Client: What surface of the target does this minibinder cover?

Consultant: The target is a DUF559 domain-containing protein from Hyphomicrobiales. The binder's second and third helices lie across a largely nonpolar patch of strands and loops, bordered by charged side chains. Every structure and outcome discussed here is a computed prediction, not a measurement.

Client: Here is the target sequence: MRREATEAEDRLWQELRGRRLDKIKFRRQVPIGRFVADLVCAEAGLIVEIDGSQHAESRHDQERDAELKARGFRVLRFWNDGVLRDLNAVCDTIIA

And here is the 92-residue starting binder: SPRQRRRAEIRRQLEPLEREAAGLVREFAGLMRRRPDPEAEREFGRLDWLFAGQVKAFEDNPEDFTQEQLDNAADDPADPVALMRRIVERLQ

Predicted starting complex, target first:
Amino acid sequence: MRREATEAEDRLWQELRGRRLDKIKFRRQVPIGRFVADLVCAEAGLIVEIDGSQHAESRHDQERDAELKARGFRVLRFWNDGVLRDLNAVCDTIIA
Amino acid sequence: SPRQRRRAEIRRQLEPLEREAAGLVREFAGLMRRRPDPEAEREFGRLDWLFAGQVKAFEDNPEDFTQEQLDNAADDPADPVALMRRIVERLQ
Repeated sequence: MRREATEAEDRLWQELRGRRLDKIKFRRQVPIGRFVADLVCAEAGLIVEIDGSQHAESRHDQERDAELKARGFRVLRFWNDGVLRDLNAVCDTIIA
Repeated sequence: SPRQRRRAEIRRQLEPLEREAAGLVREFAGLMRRRPDPEAEREFGRLDWLFAGQVKAFEDNPEDFTQEQLDNAADDPADPVALMRRIVERLQ
């Protein structure tokens, strides 16, 4: 949902767009049923989630991840602060 | 109401994609019956599921999505339907 786009998500998005020369394309704020995924590379089956709260939505996140993984997606999660502190490390993890 | 008008607009924009996706599902099923390809089945299945989730989300909560998100679903070459089309074309 558009209300969930954060500074960390925006920063990561700009880096992922800049790395599209590696032929990996991401989409942001991708609606999937009752979920909105922060970043999705549909071609690679990869979903990247940026969490703004360590505690909230823990059960909902677990159910979402289980459903996505059952469908064959790789799900990577990063804390909002972690993205802002070391964006390059996050990008390296995503590309690996 | 503005909400109902927005929902109707979303349905109009999604209908062509839904029609194409349904056709691609049928074509893909035929291809798999003739020449099974488990990797392609997994890849296509993920995309089909992803598209169905997008449609449901747009229909259930139309006010939560921007026109840019809808336009991206319709015209983005990384869209699930576009990728499904590429798989079918590759296997023909």

What does Gln54Met, in the binder's second helix, do?

Consultant: Predicted affinity rises sharply, and this mutant becomes the baseline. Glutamine hydrogen-bonds to target Arg27 and rests against target Val30; methionine keeps only the Val30 contact. Binder Ala57 now also reaches target Ile32, and binder Asp75 gains a backbone hydrogen bond to Arg27. A flexible, nonpolar side chain probably suits the valine better than an amide does.

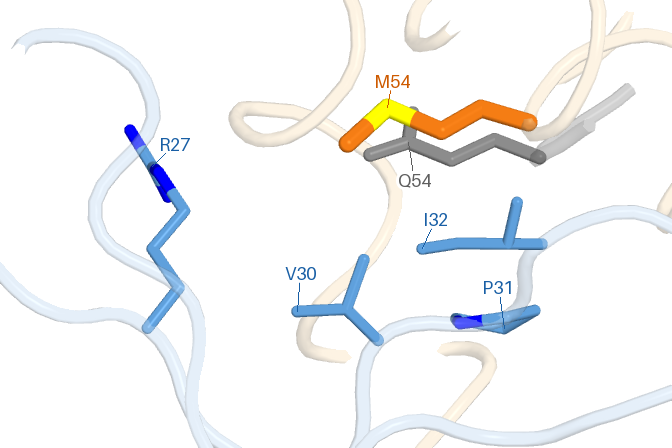
Gln54Met, with the old side chain gray, the new one orange, and target Arg27, Val30, Pro31 and Ile32 blue. Dashes in these pictures mark polar contacts in a single prediction; the text goes by what most predictions agree on, which may be fewer bonds.

Client: What about Leu47Tyr with Asn72Asp?

Consultant: Predicted affinity falls steeply. In the baseline, Leu47 in the second helix touches target Ala42, and Asn72 in the third hydrogen-bonds to the backbone of target Arg28. The mutant has no reliable placement. Tyrosine may be too bulky, or aspartate may lack a needed hydrogen-bond donor.

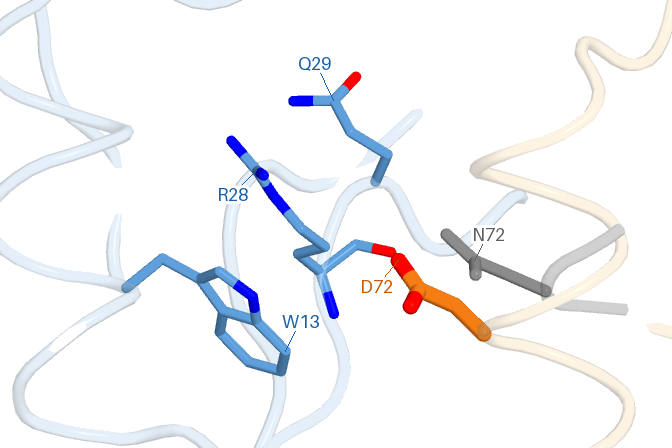
Asn72Asp beside target Trp13, Arg28 and Gln29.

Client: And Arg46Glu with Asn72Glu?

Consultant: There is a large fall in predicted affinity. Binder Arg46, in the second helix, normally lies against target Gly45, Gly72 and Phe73, but this mutant's position is uncertain. Both swaps add negative charge, and glutamate cannot donate a side-chain hydrogen bond to the backbone of target Arg28. Either swap could be responsible.

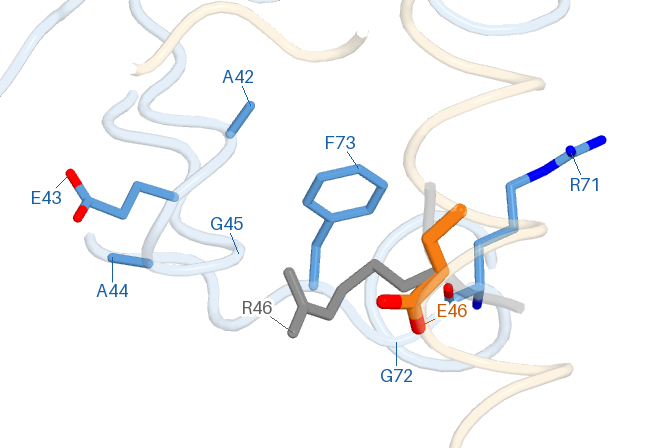
Arg46Glu near target Glu43, Gly45, Gly72 and Phe73.

Client: How does Gly53Asp with Asp75Glu fare?

Consultant: Predicted affinity falls. Asp53 touches target Ile32 and bonds to the backbone of target Gly33, replacing glycine's backbone-to-backbone bond. Glu75 trades a backbone hydrogen bond with target Arg27 for a salt bridge. However, binder Trp49 loses target Glu67, and binder Ala57 loses target Pro31 and Ile32. Those losses may outweigh the gains.

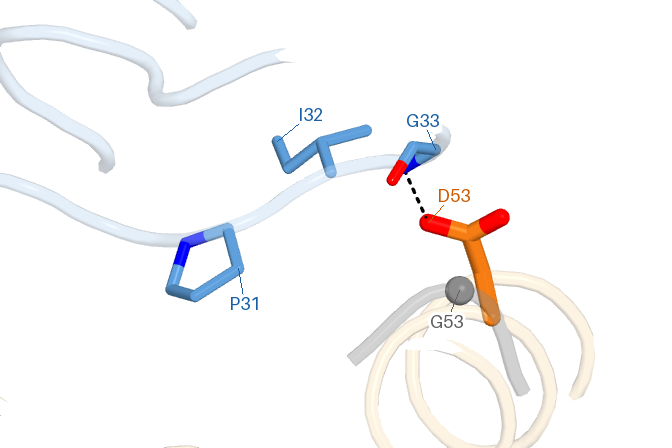
Gly53Asp alongside target Pro31, Ile32 and Gly33.

Client: What happens with Ala57Leu and Leu83Ile?

Consultant: The pair lowers predicted affinity greatly. Ala57, in the second helix, sits against target Pro31, Ile32 and Gly33, while Leu83, in the third, meets target Ala42 and Glu43. No dependable complex emerges for the mutant. Leucine's extra bulk or isoleucine's different branching could spoil the fit.

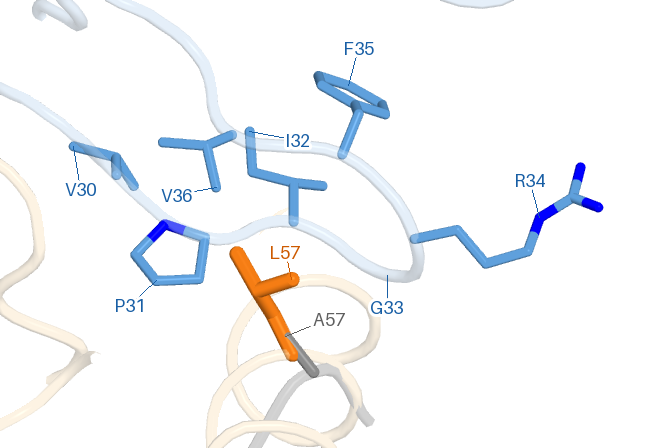
Ala57Leu, overlaid on the baseline's pose, with target Val30 through Val36.

Client: And Asp76Glu with Leu83Lys, both in the third helix?

Consultant: Predicted affinity falls a long way. Glu76 preserves the packing and salt bridge with target Arg27. Lys83 still touches target Glu43 but leaves target Ala42. Binder Leu47, Leu50 and Phe58 also lose target Ala42, Phe73 and Pro31, respectively. The nonpolar packing seems to loosen, though neither swap can be singled out.

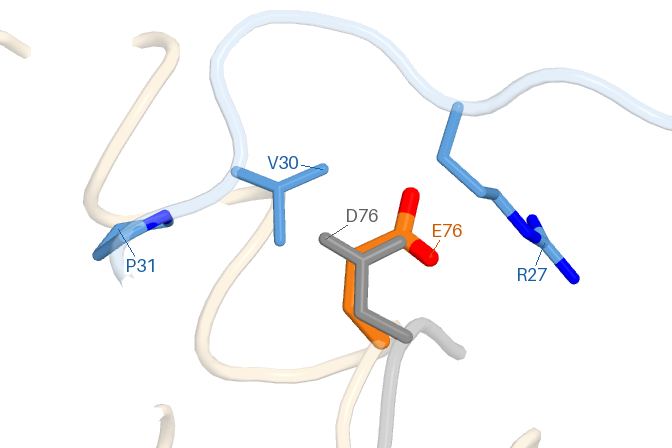
Asp76Glu with target Arg27, Val30 and Pro31.

Client: What does Ala57Phe do alone?

Consultant: It sends predicted affinity sharply down. Alanine's methyl group fits against target Pro31 through Gly33, whereas with phenylalanine the binder cannot be placed with confidence. The likely reason is that the helix runs too close to the target here to admit an aromatic ring.

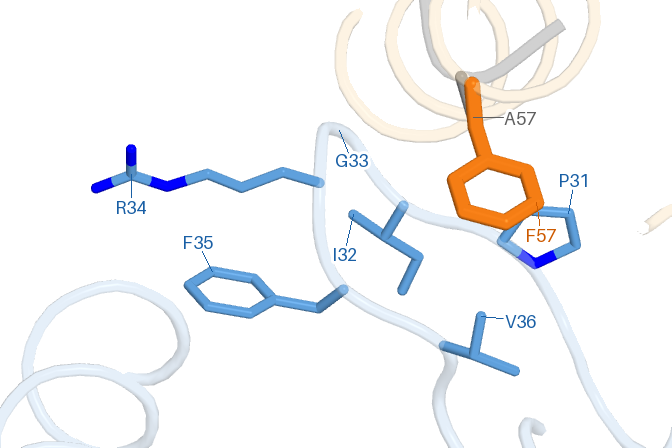
Ala57Phe next to target Pro31 through Val36.

Client: How about Leu50Arg with Asp79Val?

Consultant: Predicted affinity falls heavily. Leu50, in the second helix, nestles among target Ile32, Ala42 and Phe73, and Asp79, in the third, forms salt bridges with target Lys25 and Arg27. The mutant's contacts are unresolved. Putting a charge into an oily patch and removing one beside basic partners could each be costly.

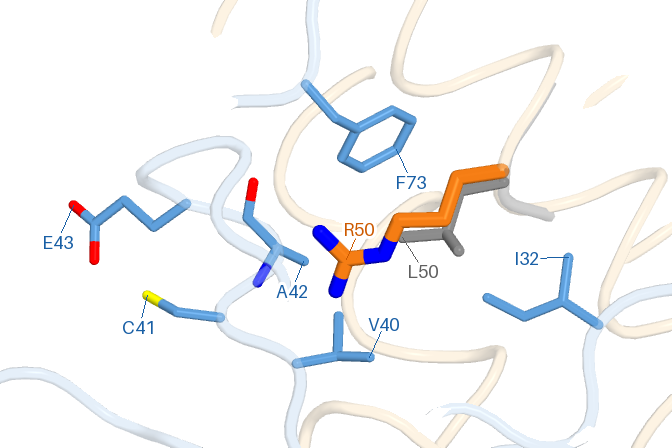
Leu50Arg, overlaid on the baseline's pose, among target Ile32, Val40, Ala42 and Phe73.

Client: And Arg46His with Leu50Lys?

Consultant: This mutant falls far below the baseline in predicted affinity, with no trustworthy arrangement on the target. Lysine brings a charge to leucine's nonpolar site, and histidine may be too short to follow arginine along target Gly45, Gly72 and Phe73. Their effects cannot be separated.

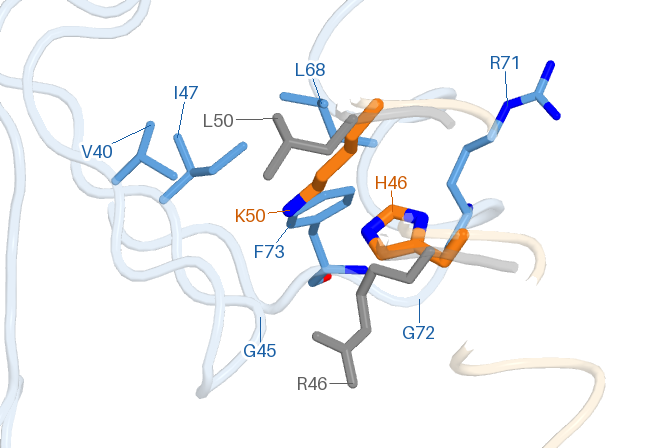
Arg46His and Leu50Lys, overlaid on the baseline's pose, near target Val40, Gly45, Gly72 and Phe73.

Client: What comes of Ala57Val?

Consultant: A steep fall in predicted affinity. Alanine's fit against target Pro31 through Gly33 gives way to an uncertain placement. Valine is only modestly larger, which suggests very little spare room, although its branching near the backbone also makes it less suited to a helix.

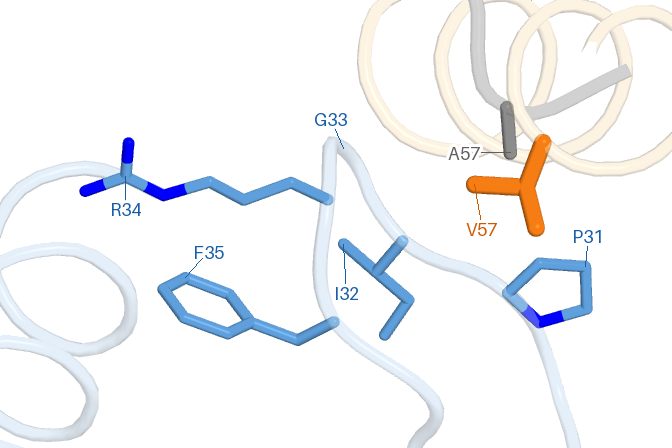
Ala57Val beside target Pro31 through Phe35.

Client: And Leu50Phe?

Consultant: Predicted affinity falls sharply. Phenylalanine retains leucine's contacts with target Ile32, Ala42 and Phe73 and adds target Arg27, Val30 and Val40. Binder Asp76 gains a backbone hydrogen bond to Arg27, while binder Asp79 loses its salt bridge to target Lys25. These contacts do not readily explain so large a fall; touching more residues need not mean fitting better.

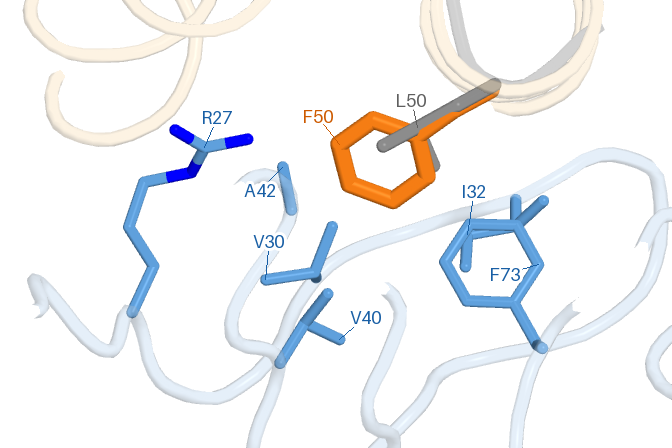
Leu50Phe among target Arg27, Val30, Ile32, Val40, Ala42 and Phe73.

Client: What does Leu83Glu do?

Consultant: It brings a large fall in predicted affinity. Leucine lies against target Ala42 and Glu43, and the mutant finds no convincing position. Glutamate would cover the alanine poorly and set one acid beside another, a plausible double penalty.

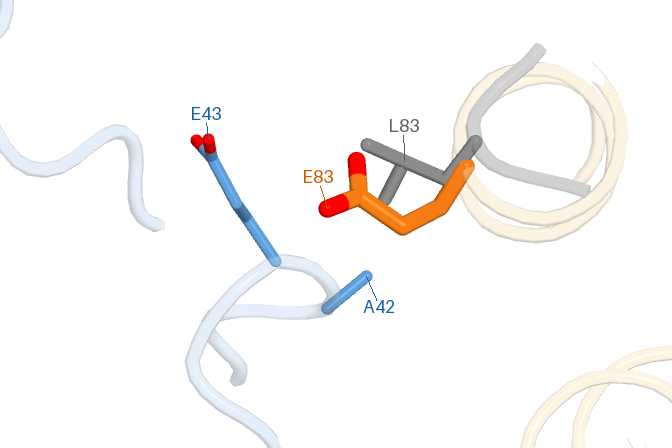
Leu83Glu, overlaid on the baseline's pose, with target Ala42 and Glu43.

Client: How does Ala57His with Gln69Asn turn out?

Consultant: Predicted affinity falls greatly. Baseline Gln69, in the third helix, hydrogen-bonds to target Gln29 and touches target Val36; the mutant's interface is undetermined. Asparagine might not reach as far, and histidine might crowd target Pro31 through Gly33, where alanine fits.

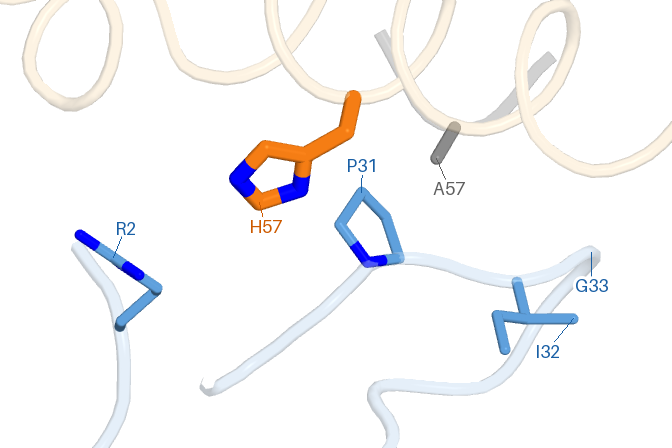
Ala57His near target Arg2, Pro31, Ile32 and Gly33.

Client: What about Gly53Glu with Ala57Gly?

Consultant: Predicted affinity rises, and both swaps join Met54 in the baseline. Glu53 keeps the backbone-to-backbone bond with target Gly33, adds a hydrogen bond to that residue's backbone, and leans on target Ile32. Gly57 leaves Ile32 and only grazes target Pro31 and Gly33, while binder Trp49 loses target Glu67. Removing the methyl group may let glutamate settle in, but neither swap is seen alone.

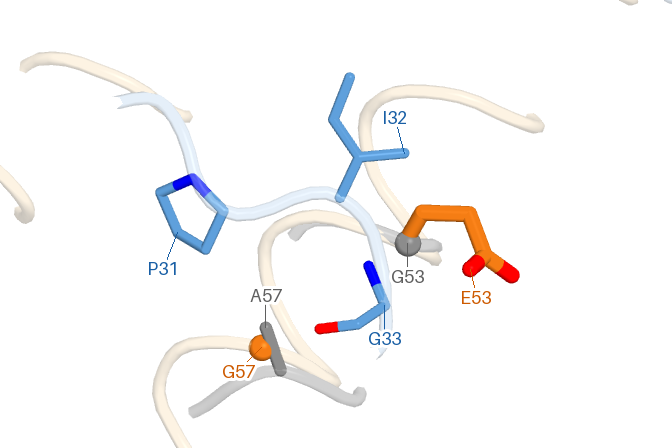
Gly53Glu and Ala57Gly alongside target Pro31, Ile32 and Gly33.

Client: And Leu50His?

Consultant: Predicted affinity falls. Histidine holds on to target Ala42 and Phe73 but loses target Ile32. Elsewhere, binder Arg46 bonds to the Ala42 backbone, binder Phe65 reaches target Val36, and target Lys25 switches its salt bridge from binder Asp79 to Asp76. Binder Asp75 loses its backbone bond to target Arg27. A flat, polar ring probably matches this site less well than leucine.

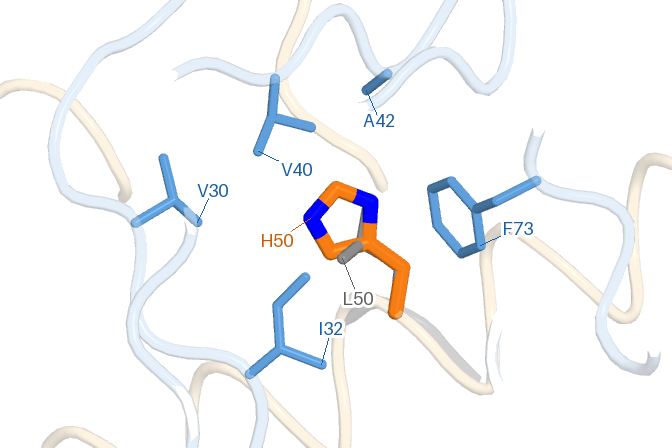
Leu50His among target Val30, Ile32, Val40, Ala42 and Phe73.

Client: What happens with Gly57Met?

Consultant: Predicted affinity falls steeply. Glycine just brushes target Pro31 and Gly33, and methionine leaves the binder without a well-defined placement. Since methionine is flexible and comfortable in helices, size looks like the problem it shares with valine and phenylalanine here.

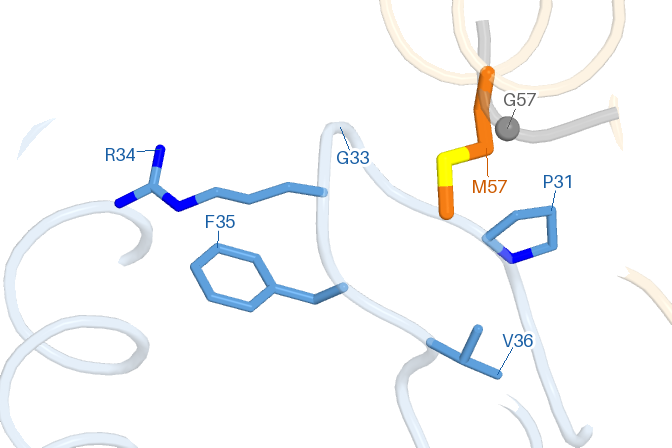
Gly57Met beside target Pro31 and Gly33 through Val36.

Client: How about Arg6Gln with Ala74Val?

Consultant: Predicted affinity rises, so both swaps enter the baseline. Neither position 6, in the first helix, nor 74, in the third, makes lasting contact with the target before or after. Binder Glu68 gains a salt bridge with target Arg28, and target Pro31 now meets binder Gln69 and loses binder Phe58. The effect is presumably indirect, and the contacts do not reveal which swap matters.

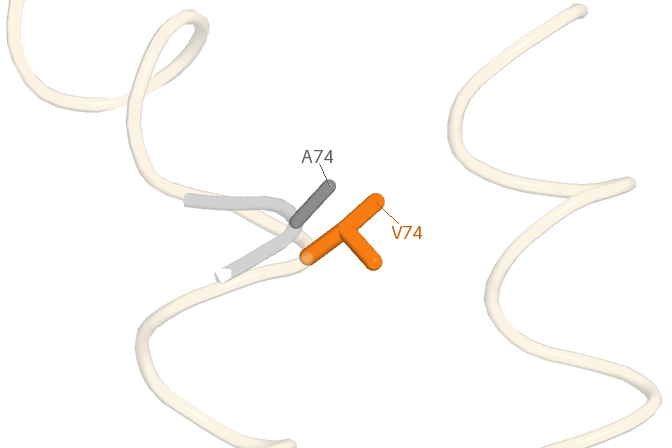
Ala74Val, with no target residue close enough to be drawn.

Client: And Asp75Ser?

Consultant: Predicted affinity is essentially unchanged, and the baseline keeps aspartate. Serine retains the backbone hydrogen bond to target Arg27 and adds another bond to it. The backbone interaction apparently does not need an acidic side chain.

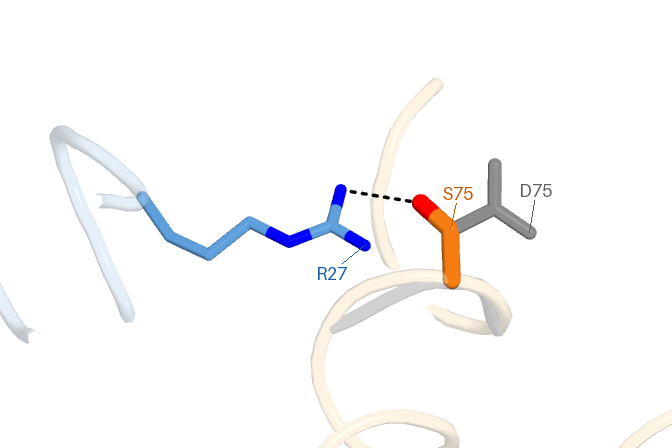
Asp75Ser next to target Arg27.

Client: What does Asp75Trp with Asp76Met do?

Consultant: This pair lowers predicted affinity. Trp75 keeps the backbone bond to target Arg27. Met76 touches target Arg27 and Val30 but gives up aspartate's salt bridge, and binder Phe58 replaces Gln69 against target Pro31. The lost charge pairing is a plausible cause, though tryptophan's bulk could contribute.

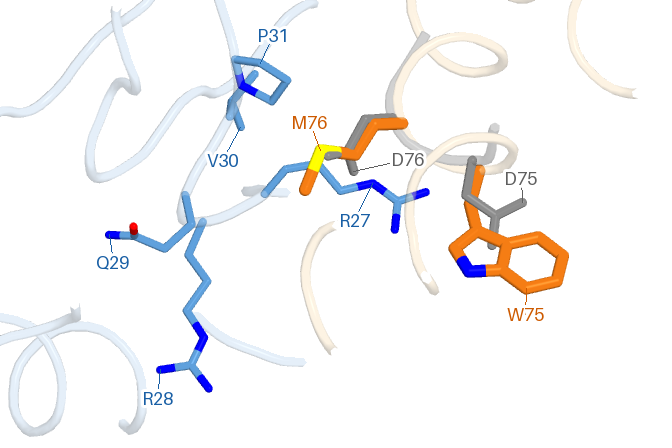
Asp75Trp and Asp76Met with target Arg27 through Pro31.

Client: Which design comes out best overall?

Consultant: The one carrying Arg6Gln, Gly53Glu, Gln54Met, Ala57Gly and Ala74Val. Its predicted affinity is far above that of the starting binder, and its interface is modelled with confidence. Its sequence is: SPRQRQRAEIRRQLEPLEREAAGLVREFAGLMRRRPDPEAEREFGRLDWLFAEMVKGFEDNPEDFTQEQLDNAVDDPADPVALMRRIVERLQ

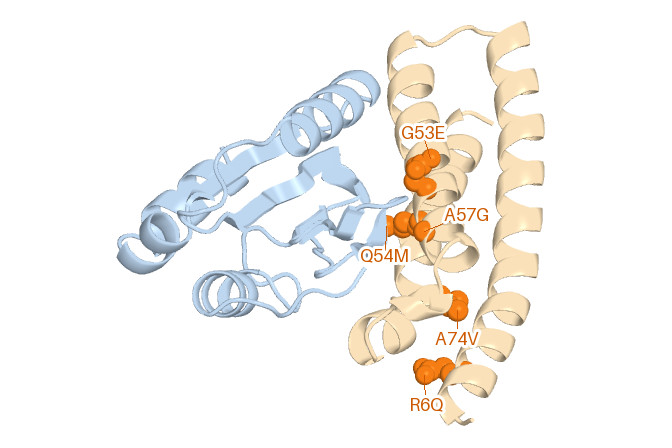
The whole final complex, with the target pale blue, the binder pale orange, and side chains that differ from the start as orange spheres.

Client: So what does this target want from a binder?

Consultant: The predictions favor a closely fitted, nonpolar face on the second helix. Binder Trp49 and Leu50 cover target Ile32 and Phe73, and binder Leu47 meets target Ala42. Leucine fares best at 50, ahead of both rings and the mutants carrying a positive charge there. Methionine at 54, against target Val30, gives the clearest gain from a single swap. Trp49 is never varied, so its role rests on contacts alone.

Where that helix passes target Pro31 through Gly33, the predictions favor glycine or alanine at binder position 57, and every mutant with something larger there fares far worse. Glutamate at 53, with its backbone bond to Gly33 intact, does well in combination with Gly57.

On the third helix, the favored design keeps acidic Asp76 and Asp79 facing target Arg27, with Asp79 also reaching target Lys25, although those acids are only changed in paired swaps. Binder Glu68 and Arg86 pair with target Arg28 and Glu43, respectively. Binder position 75 bonds through its backbone and accepts serine, while 83 favors leucine against target Ala42 and Glu43. In short, the predictions favor keeping the acids beside the target's basic edge and avoiding bulk at 57, rings at 50, and charge at 50 or 83.